# Shaping a minibinder against an archaeal AsnC/Lrp protein

The target is an AsnC/Lrp ligand binding domain-containing protein, annotated as a transcription regulator, from a Candidatus Bathyarchaeota archaeon. The sequence used here may represent a single domain of it.

Target sequence: MASAFVVIKVENREVEKVYADLVALSEVTEAHVIDGIYEVFLLVSTETMSAIEELVQKQIEQIEGVISTLTLIILDPDSKSTSEEIPLATAI

The site is a largely hydrophobic face of beta strands, together with adjoining loops. A 65-residue minibinder lays two helices across it.

Starting binder: SRAMRELTDAYRSLLLYERYKKSSSAERFVVAAKRAFKNFLIINFGFSPKEADEFLAEIDKEFNN

Folding the sequences together gives this model.
Amino acid sequence: MASAFVVIKVENREVEKVYADLVALSEVTEAHVIDGIYEVFLLVSTETMSAIEELVQKQIEQIEGVISTLTLIILDPDSKSTSEEIPLATAI
Amino acid sequence: SRAMRELTDAYRSLLLYERYKKSSSAERFVVAAKRAFKNFLIINFGFSPKEADEFLAEIDKEFNN
């Protein structure tokens, strides 16, 4: 099980439509929005870390009105998770 | 750096959410989200836990003043 917070910037006047599309995704367990601020905060859960990346790139970012995303991987404090999850920060 | 600026902007937006949403569910979400921001700094930018706390506290201070 892998979880992440995803911060989504949305085009002006598209927040309601994007919110509806986001909450329809089965991987989205929570969605939080501020009226008048064009961002949505998601909590997502998937089977694997790679499934989070695929959800973001192939579904969330493809929703009309999504400008950009930032994904914050939640590390399970259980610490016995597999070693395949290696978050890399790459400066751009 | 761009990644740091994106993180900082997202954290400010979380603080706006906290300011305008006062429900118990919003509070629980914000607490968990702040923890994730701290862990992101530690893992992706090499912050110690103390450095991460101080960095986010500086954003809180600027946001509230």
């Amino acid at each position: 099980m892998a979880s992440a917070f995803v911060v989504i910037k949305v085009e002006n006047r598209e927040v309601e439509k994007v919110y509806a599309d986001l909450v329809a995704l089965s991987e989205v367990t929570e969605a939080h929005v501020i009226d008048g601020i064009y961002e949505v905060f998601l909590l997502v859960s998937t089977e694997t870390m790679s499934a989070i990346e695929e959800l973001v790139q192939k579904q969330i970012e493809q929703i009309e009105g999504v400008i950009s995303t930032l994904t914050l991987i939640i590390l399970d404090p259980d610490s016995k998770s597999t070693s395949e999850e290696i978050p890399l920060a790459t400066a751009i | 750096s761009r990644a740091m600026r994106e993180l900082t902007d997202a954290y400010r937006s979380l603080l706006l959410y906290e300011r305008y949403k006062k429900s118990s569910s919003a509070e629980r979400f914000v607490v968990a989200a702040k923890r994730a921001f701290k862990n992101f700094l530690i893992i992706n930018f090499g912050f110690s836990p103390k450095e991460a706390d101080e960095f986010l506290a500086e954003i809180d201070k600027e946001f509230n003043n």

The binder's first helix runs past target V7, I34, I37 and F41, while its second covers F5, L72 and L75. Nothing here was measured: every structure and outcome is a computed prediction. Each variant is made from, and compared with, the best design so far, called the parent.

## Polar and aromatic contacts on the two helices

The first variant carries S13Y in the first helix, and it scores below the parent. The serine hydrogen-bonds to target E39 and rests against F41. Tyrosine touches both and also reaches target I37, but the hydrogen bond is gone. The added surface apparently does not repay the cost of fitting a bulky ring in place of that polar contact.

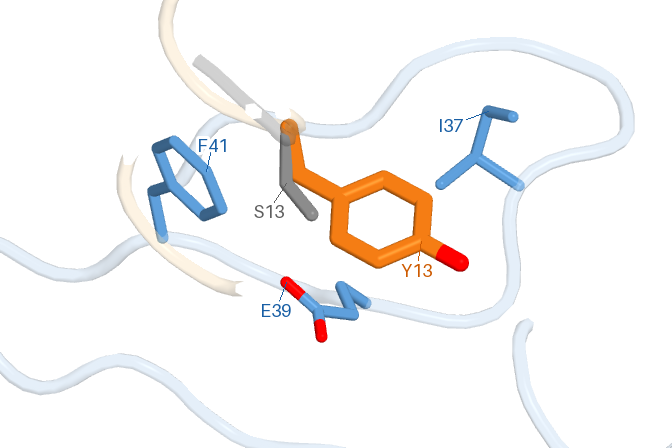
S13Y, with the old side chain in gray, the new one in orange, and target I37, E39 and F41 in blue. These views use one predicted model apiece and draw its polar contacts as dashes; the text goes by what most predictions agree on, which may be fewer bonds.

With F37A, in the second helix, predicted binding is essentially unchanged. The phenylalanine leans on target L72, which alanine only grazes. Meanwhile binder L7 picks up target L70 and binder N39 picks up target L75, which may offset the loss. The starting design remains the parent.

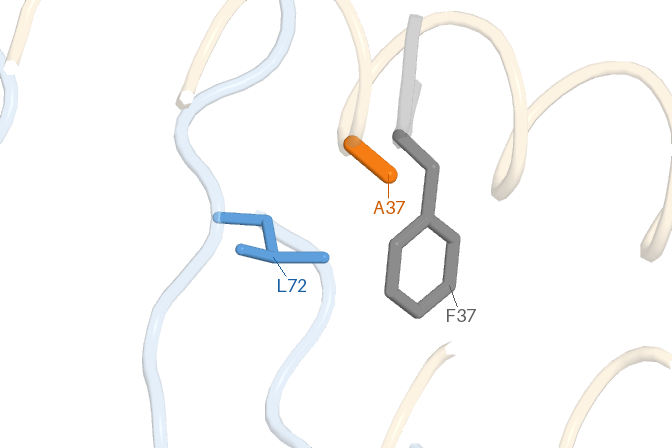
F37A beside target L72.

The next variant pairs S13K with Y17I, both in the first helix, and predicted affinity rises. Lysine forms a salt bridge with target E39 and lies along I37 and F41. At position 17, tyrosine's hydrogen bond to target H32 and its packing against H32 and V33 disappear, while isoleucine keeps I34 and adds F41, a good chemical match for a branched hydrocarbon. Binder K21 now hydrogen-bonds to target H32 and touches I34.

Because the changes arrive together, neither can take the credit alone. Both are carried forward in the new parent.

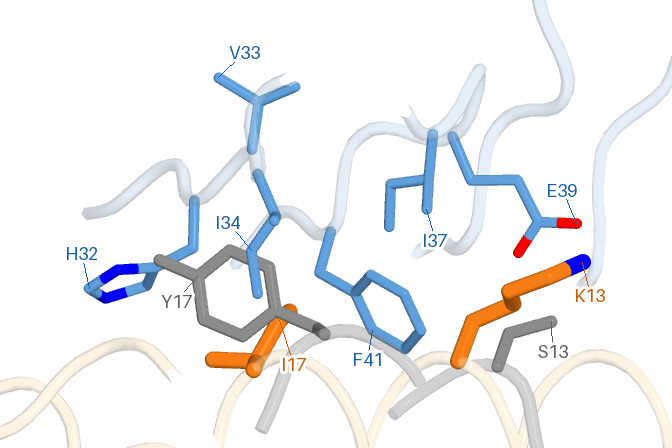
S13K and Y17I among target H32, V33, I34, I37, E39 and F41.

## The first helix and the connecting loop

Shortening the new isoleucine with I17V ranks far worse. Valine still meets target I34 and F41, but the second helix suffers: binder A36, F37 and F40 lose their contacts with target L72, F41 and L70, respectively. Removing one carbon may alter how the whole binder sits.

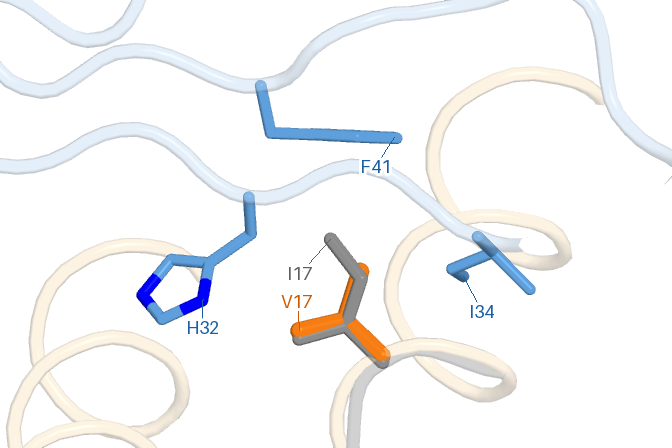
I17V near target H32, I34 and F41, with the old binder laid onto the new pose.

K21A, in the loop between the helices, is strongly disfavored by the calculation. Lysine is long enough to hydrogen-bond to target H32 and lie against I34, whereas alanine makes no consistent contact. Binder L16 gains target I37, but this seems a poor exchange for the loop's hold on the target.

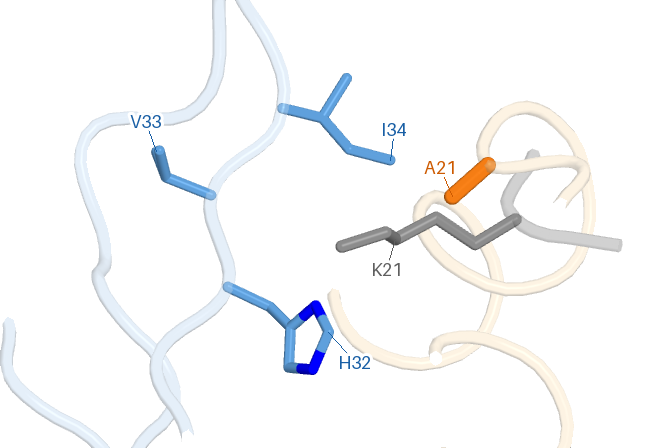
K21A beside target H32, V33 and I34.

## The second helix across the strands

Combining A33W and A36V reduces predicted binding. Both alanines sit against target F5, and the one at position 36 also meets L72. The replacements reach further, tryptophan to target V7 and L72 and valine to I74. However, binder K21, A32 and F37 lose contact with target I34, F5 and F41, respectively. Extra bulk may prop the helix away from the strands, though the two changes cannot be judged separately.

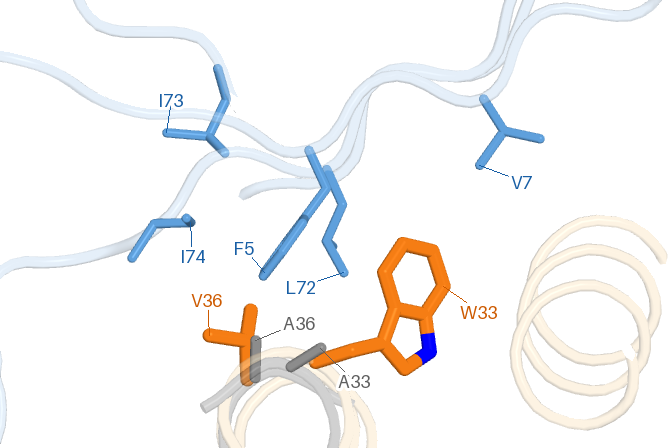
A33W and A36V near target F5, V7, L72, I73 and I74, with the old binder superimposed on the new pose.

A variant with F29P and F40L scores far below the parent. Binder F29 normally nestles among target F5, E30, H32, F41, L42 and L43, while binder F40 covers target L70 and L72. With both replaced, the binder has no reliable placement, so new contacts cannot be read. Losing a well-surrounded ring to a helix-disrupting proline is a plausible cause, but F40L may contribute.

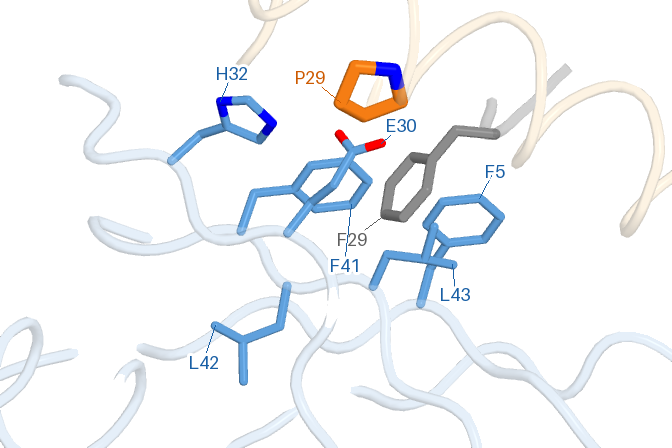
F29P with target F5, E30, H32, F41, L42 and L43.

F37A is now made in the parent carrying K13 and I17, and predicted affinity falls sharply. In this parent the ring touches target F41 as well as L72. Alanine holds neither, the binder shifts, and its K21 slips off target I34. The same change was neutral in the starting design, so tolerance at a position can depend on the rest of the sequence.

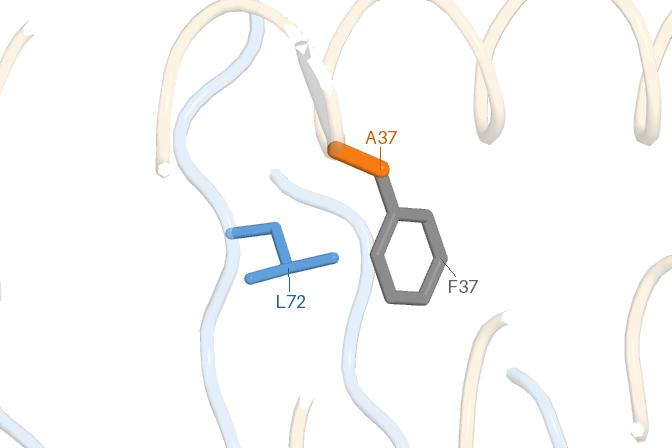
F37A and target L72, with the old binder overlaid on the new pose.

One helical turn along, F40H is favored by the calculation and joins the parent. Phenylalanine contacts target L70 and L72, while histidine keeps only L72. A smaller, more polar ring might suit this end of the interface, but the contacts themselves do not explain the gain.

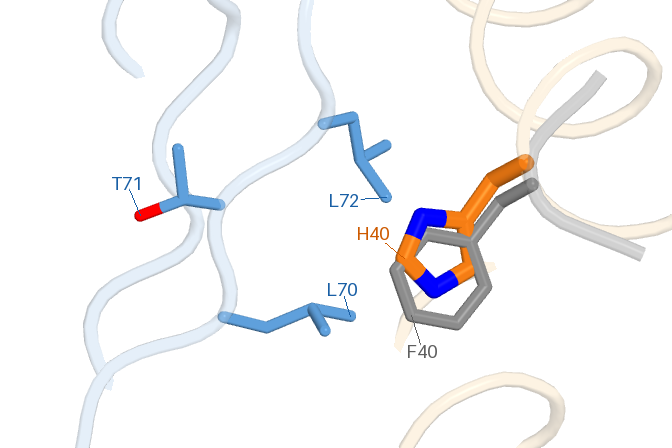
F40H next to target L70, T71 and L72.

In this new parent, F37L greatly reduces predicted binding. Leucine retains target L72 but does not reach F41. The first helix is affected too, with binder A10 leaving target V7 and binder L14 leaving target F41, despite some new contacts elsewhere. Taken with the second alanine variant, this suggests that these parents need the ring's size and shape as well as its hydrophobicity.

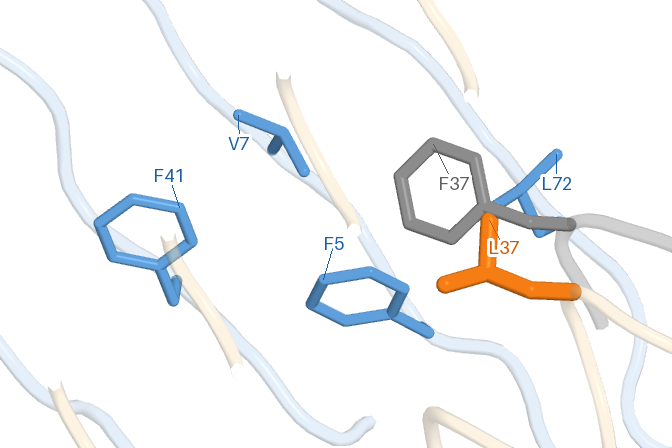
F37L among target F5, V7, F41 and L72.

## The patch around target F41 and F5

I17V, tried with H40 in place, again ranks far worse. Valine keeps target I34 and F41, as before. This time binder K21 loses its hydrogen bond to target H32, and binder A32 and A36 come away from target F5. In both valine variants the losses appear elsewhere, which supports the idea that position 17 helps seat the binder.

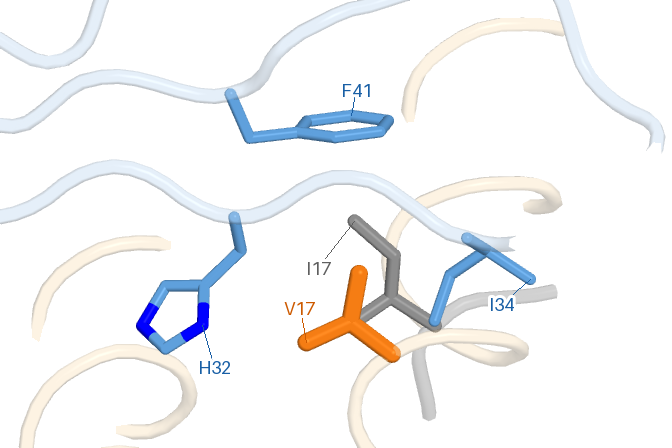
I17V against target H32, I34 and F41.

The isomeric change I17L scores about level with the parent and is not kept. Leucine holds target I34 and trades F41 for H32. Binder K21 moves its hydrogen bond from target H32 to the backbone of V33, and binder F37 loses target F41. Since leucine is tolerated and valine is not, side-chain volume seems to matter more here than the position of the branch.

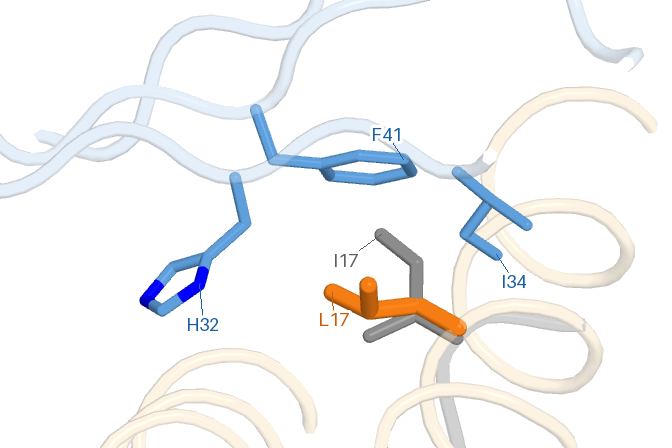
I17L against target H32, I34 and F41.

A turn earlier in the helix, L14F makes predicted affinity fall steeply. Either side chain rests on target F41, but with phenylalanine, binder K21 lets go of target H32 and I34, and binder F29 loses target L42. Contacts do form elsewhere, including binder F37 with target F5. The larger ring may crowd the neighbors that share target F41 and force a less favorable arrangement.

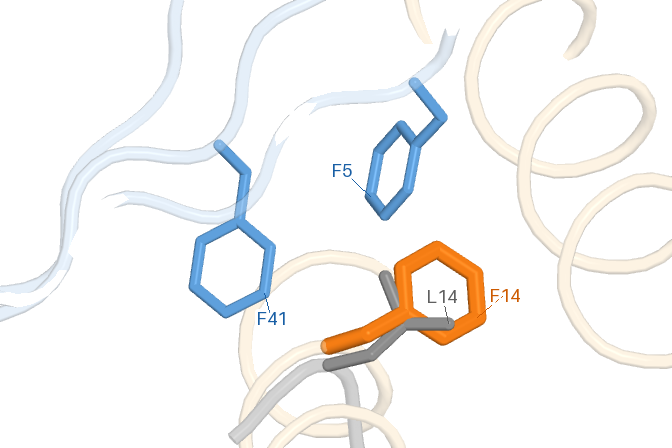
L14F near target F5 and F41.

E6V in the first helix and F29S in the second are, together, strongly disfavored. Binder E6 only brushes target L70, whereas F29 fills the broad patch around target F5, H32 and F41. The calculation cannot place this variant with confidence. Both variants that remove F29 end this way, which points to its ring as an anchor, although each includes a second change.

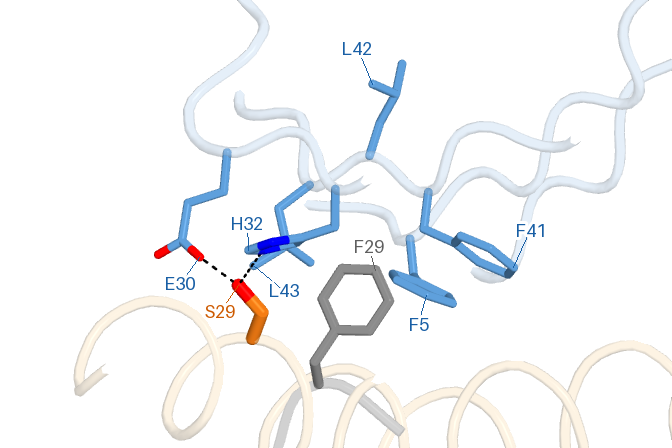
F29S with target F5, E30, H32, F41, L42 and L43.

A32L, in the second helix, ranks worse than the parent. Alanine already touches target F5, and leucine finds no additional partner. The contacts give no clear reason for the decline, though there may be little room for a larger group.

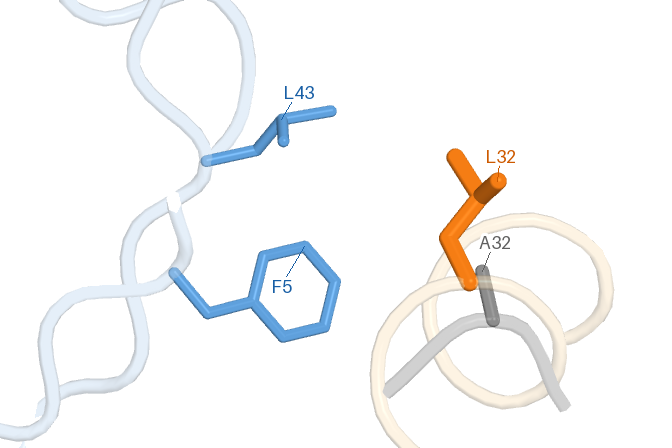
A32L beside target F5 and L43.

## Along the target loop around I37

L16M leaves predicted binding about the same, so the parent keeps its leucine. That residue only skims target I34 and I37, and the longer, flexible methionine settles against both. Closer packing at this spot brings no evident benefit.

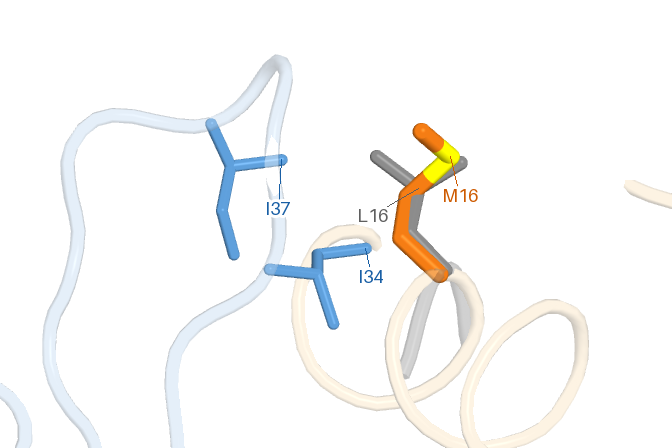
L16M alongside target I34 and I37.

K13S restores the starting residue at position 13, and the variant scores above the parent and replaces it. The salt bridge to target E39 is lost. Instead, serine hydrogen-bonds to the backbone of target I37 and Y38 and packs against Y38 and F41. Binder D9 gains target I37 and Y38, and binder A10 also meets Y38, while binder K21 gives up target H32 and I34.

A small side chain probably lets the helix and the target loop draw together. In the starting design, serine bonded to target E39 instead, so its role appears to depend on its surroundings. The result also hints that Y17I drove the earlier paired gain, although that change was never tested alone.

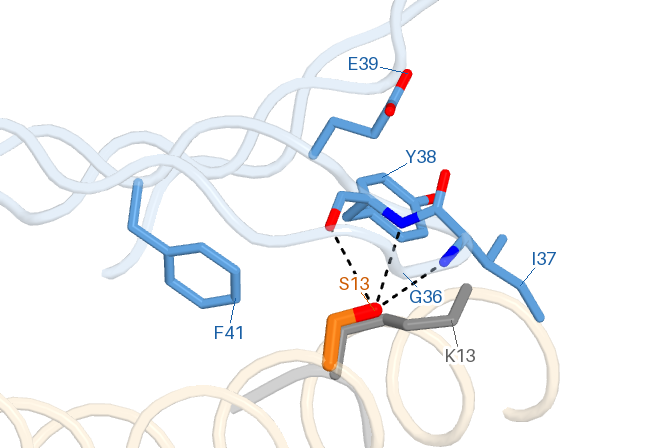
K13S with target G36, I37, Y38, E39 and F41.

## The interface as a whole

This last variant is the best overall. It ranks far better than the starting design and has a confidently predicted interface, yet differs from it only by Y17I and F40H.

Final binder: SRAMRELTDAYRSLLLIERYKKSSSAERFVVAAKRAFKNHLIINFGFSPKEADEFLAEIDKEFNN

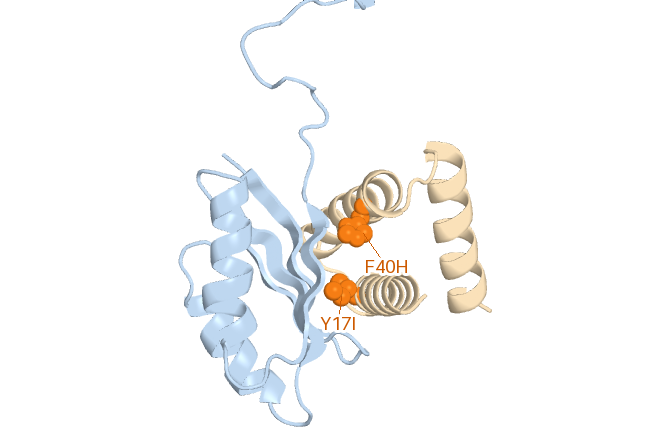
The final complex, with the target in pale blue, the binder in pale orange, and the side chains changed by Y17I and F40H as orange spheres.

The predictions favor a closely fitted hydrophobic core over target F5, I34, F41 and L72. On the binder, that means leucine at 14, isoleucine or leucine at 17, and phenylalanine at 37. Phenylalanine at 29 also appears central, on the evidence of paired changes. Facing target F5, alanine is preferred at binder position 32, and probably at 33 and 36.

Around that core, they favor polar binder residues: serine at 13 to bond with the target loop's backbone, lysine at 21 to reach target H32 or the backbone of V33, and histidine over phenylalanine at 40. Position 16 accepts leucine or methionine.

The changes to avoid, according to the calculation, are shrinking binder positions 17, 21 or 37, removing the ring at 29, placing a large aromatic at 13 or 14, and adding bulk where the second helix crosses target F5.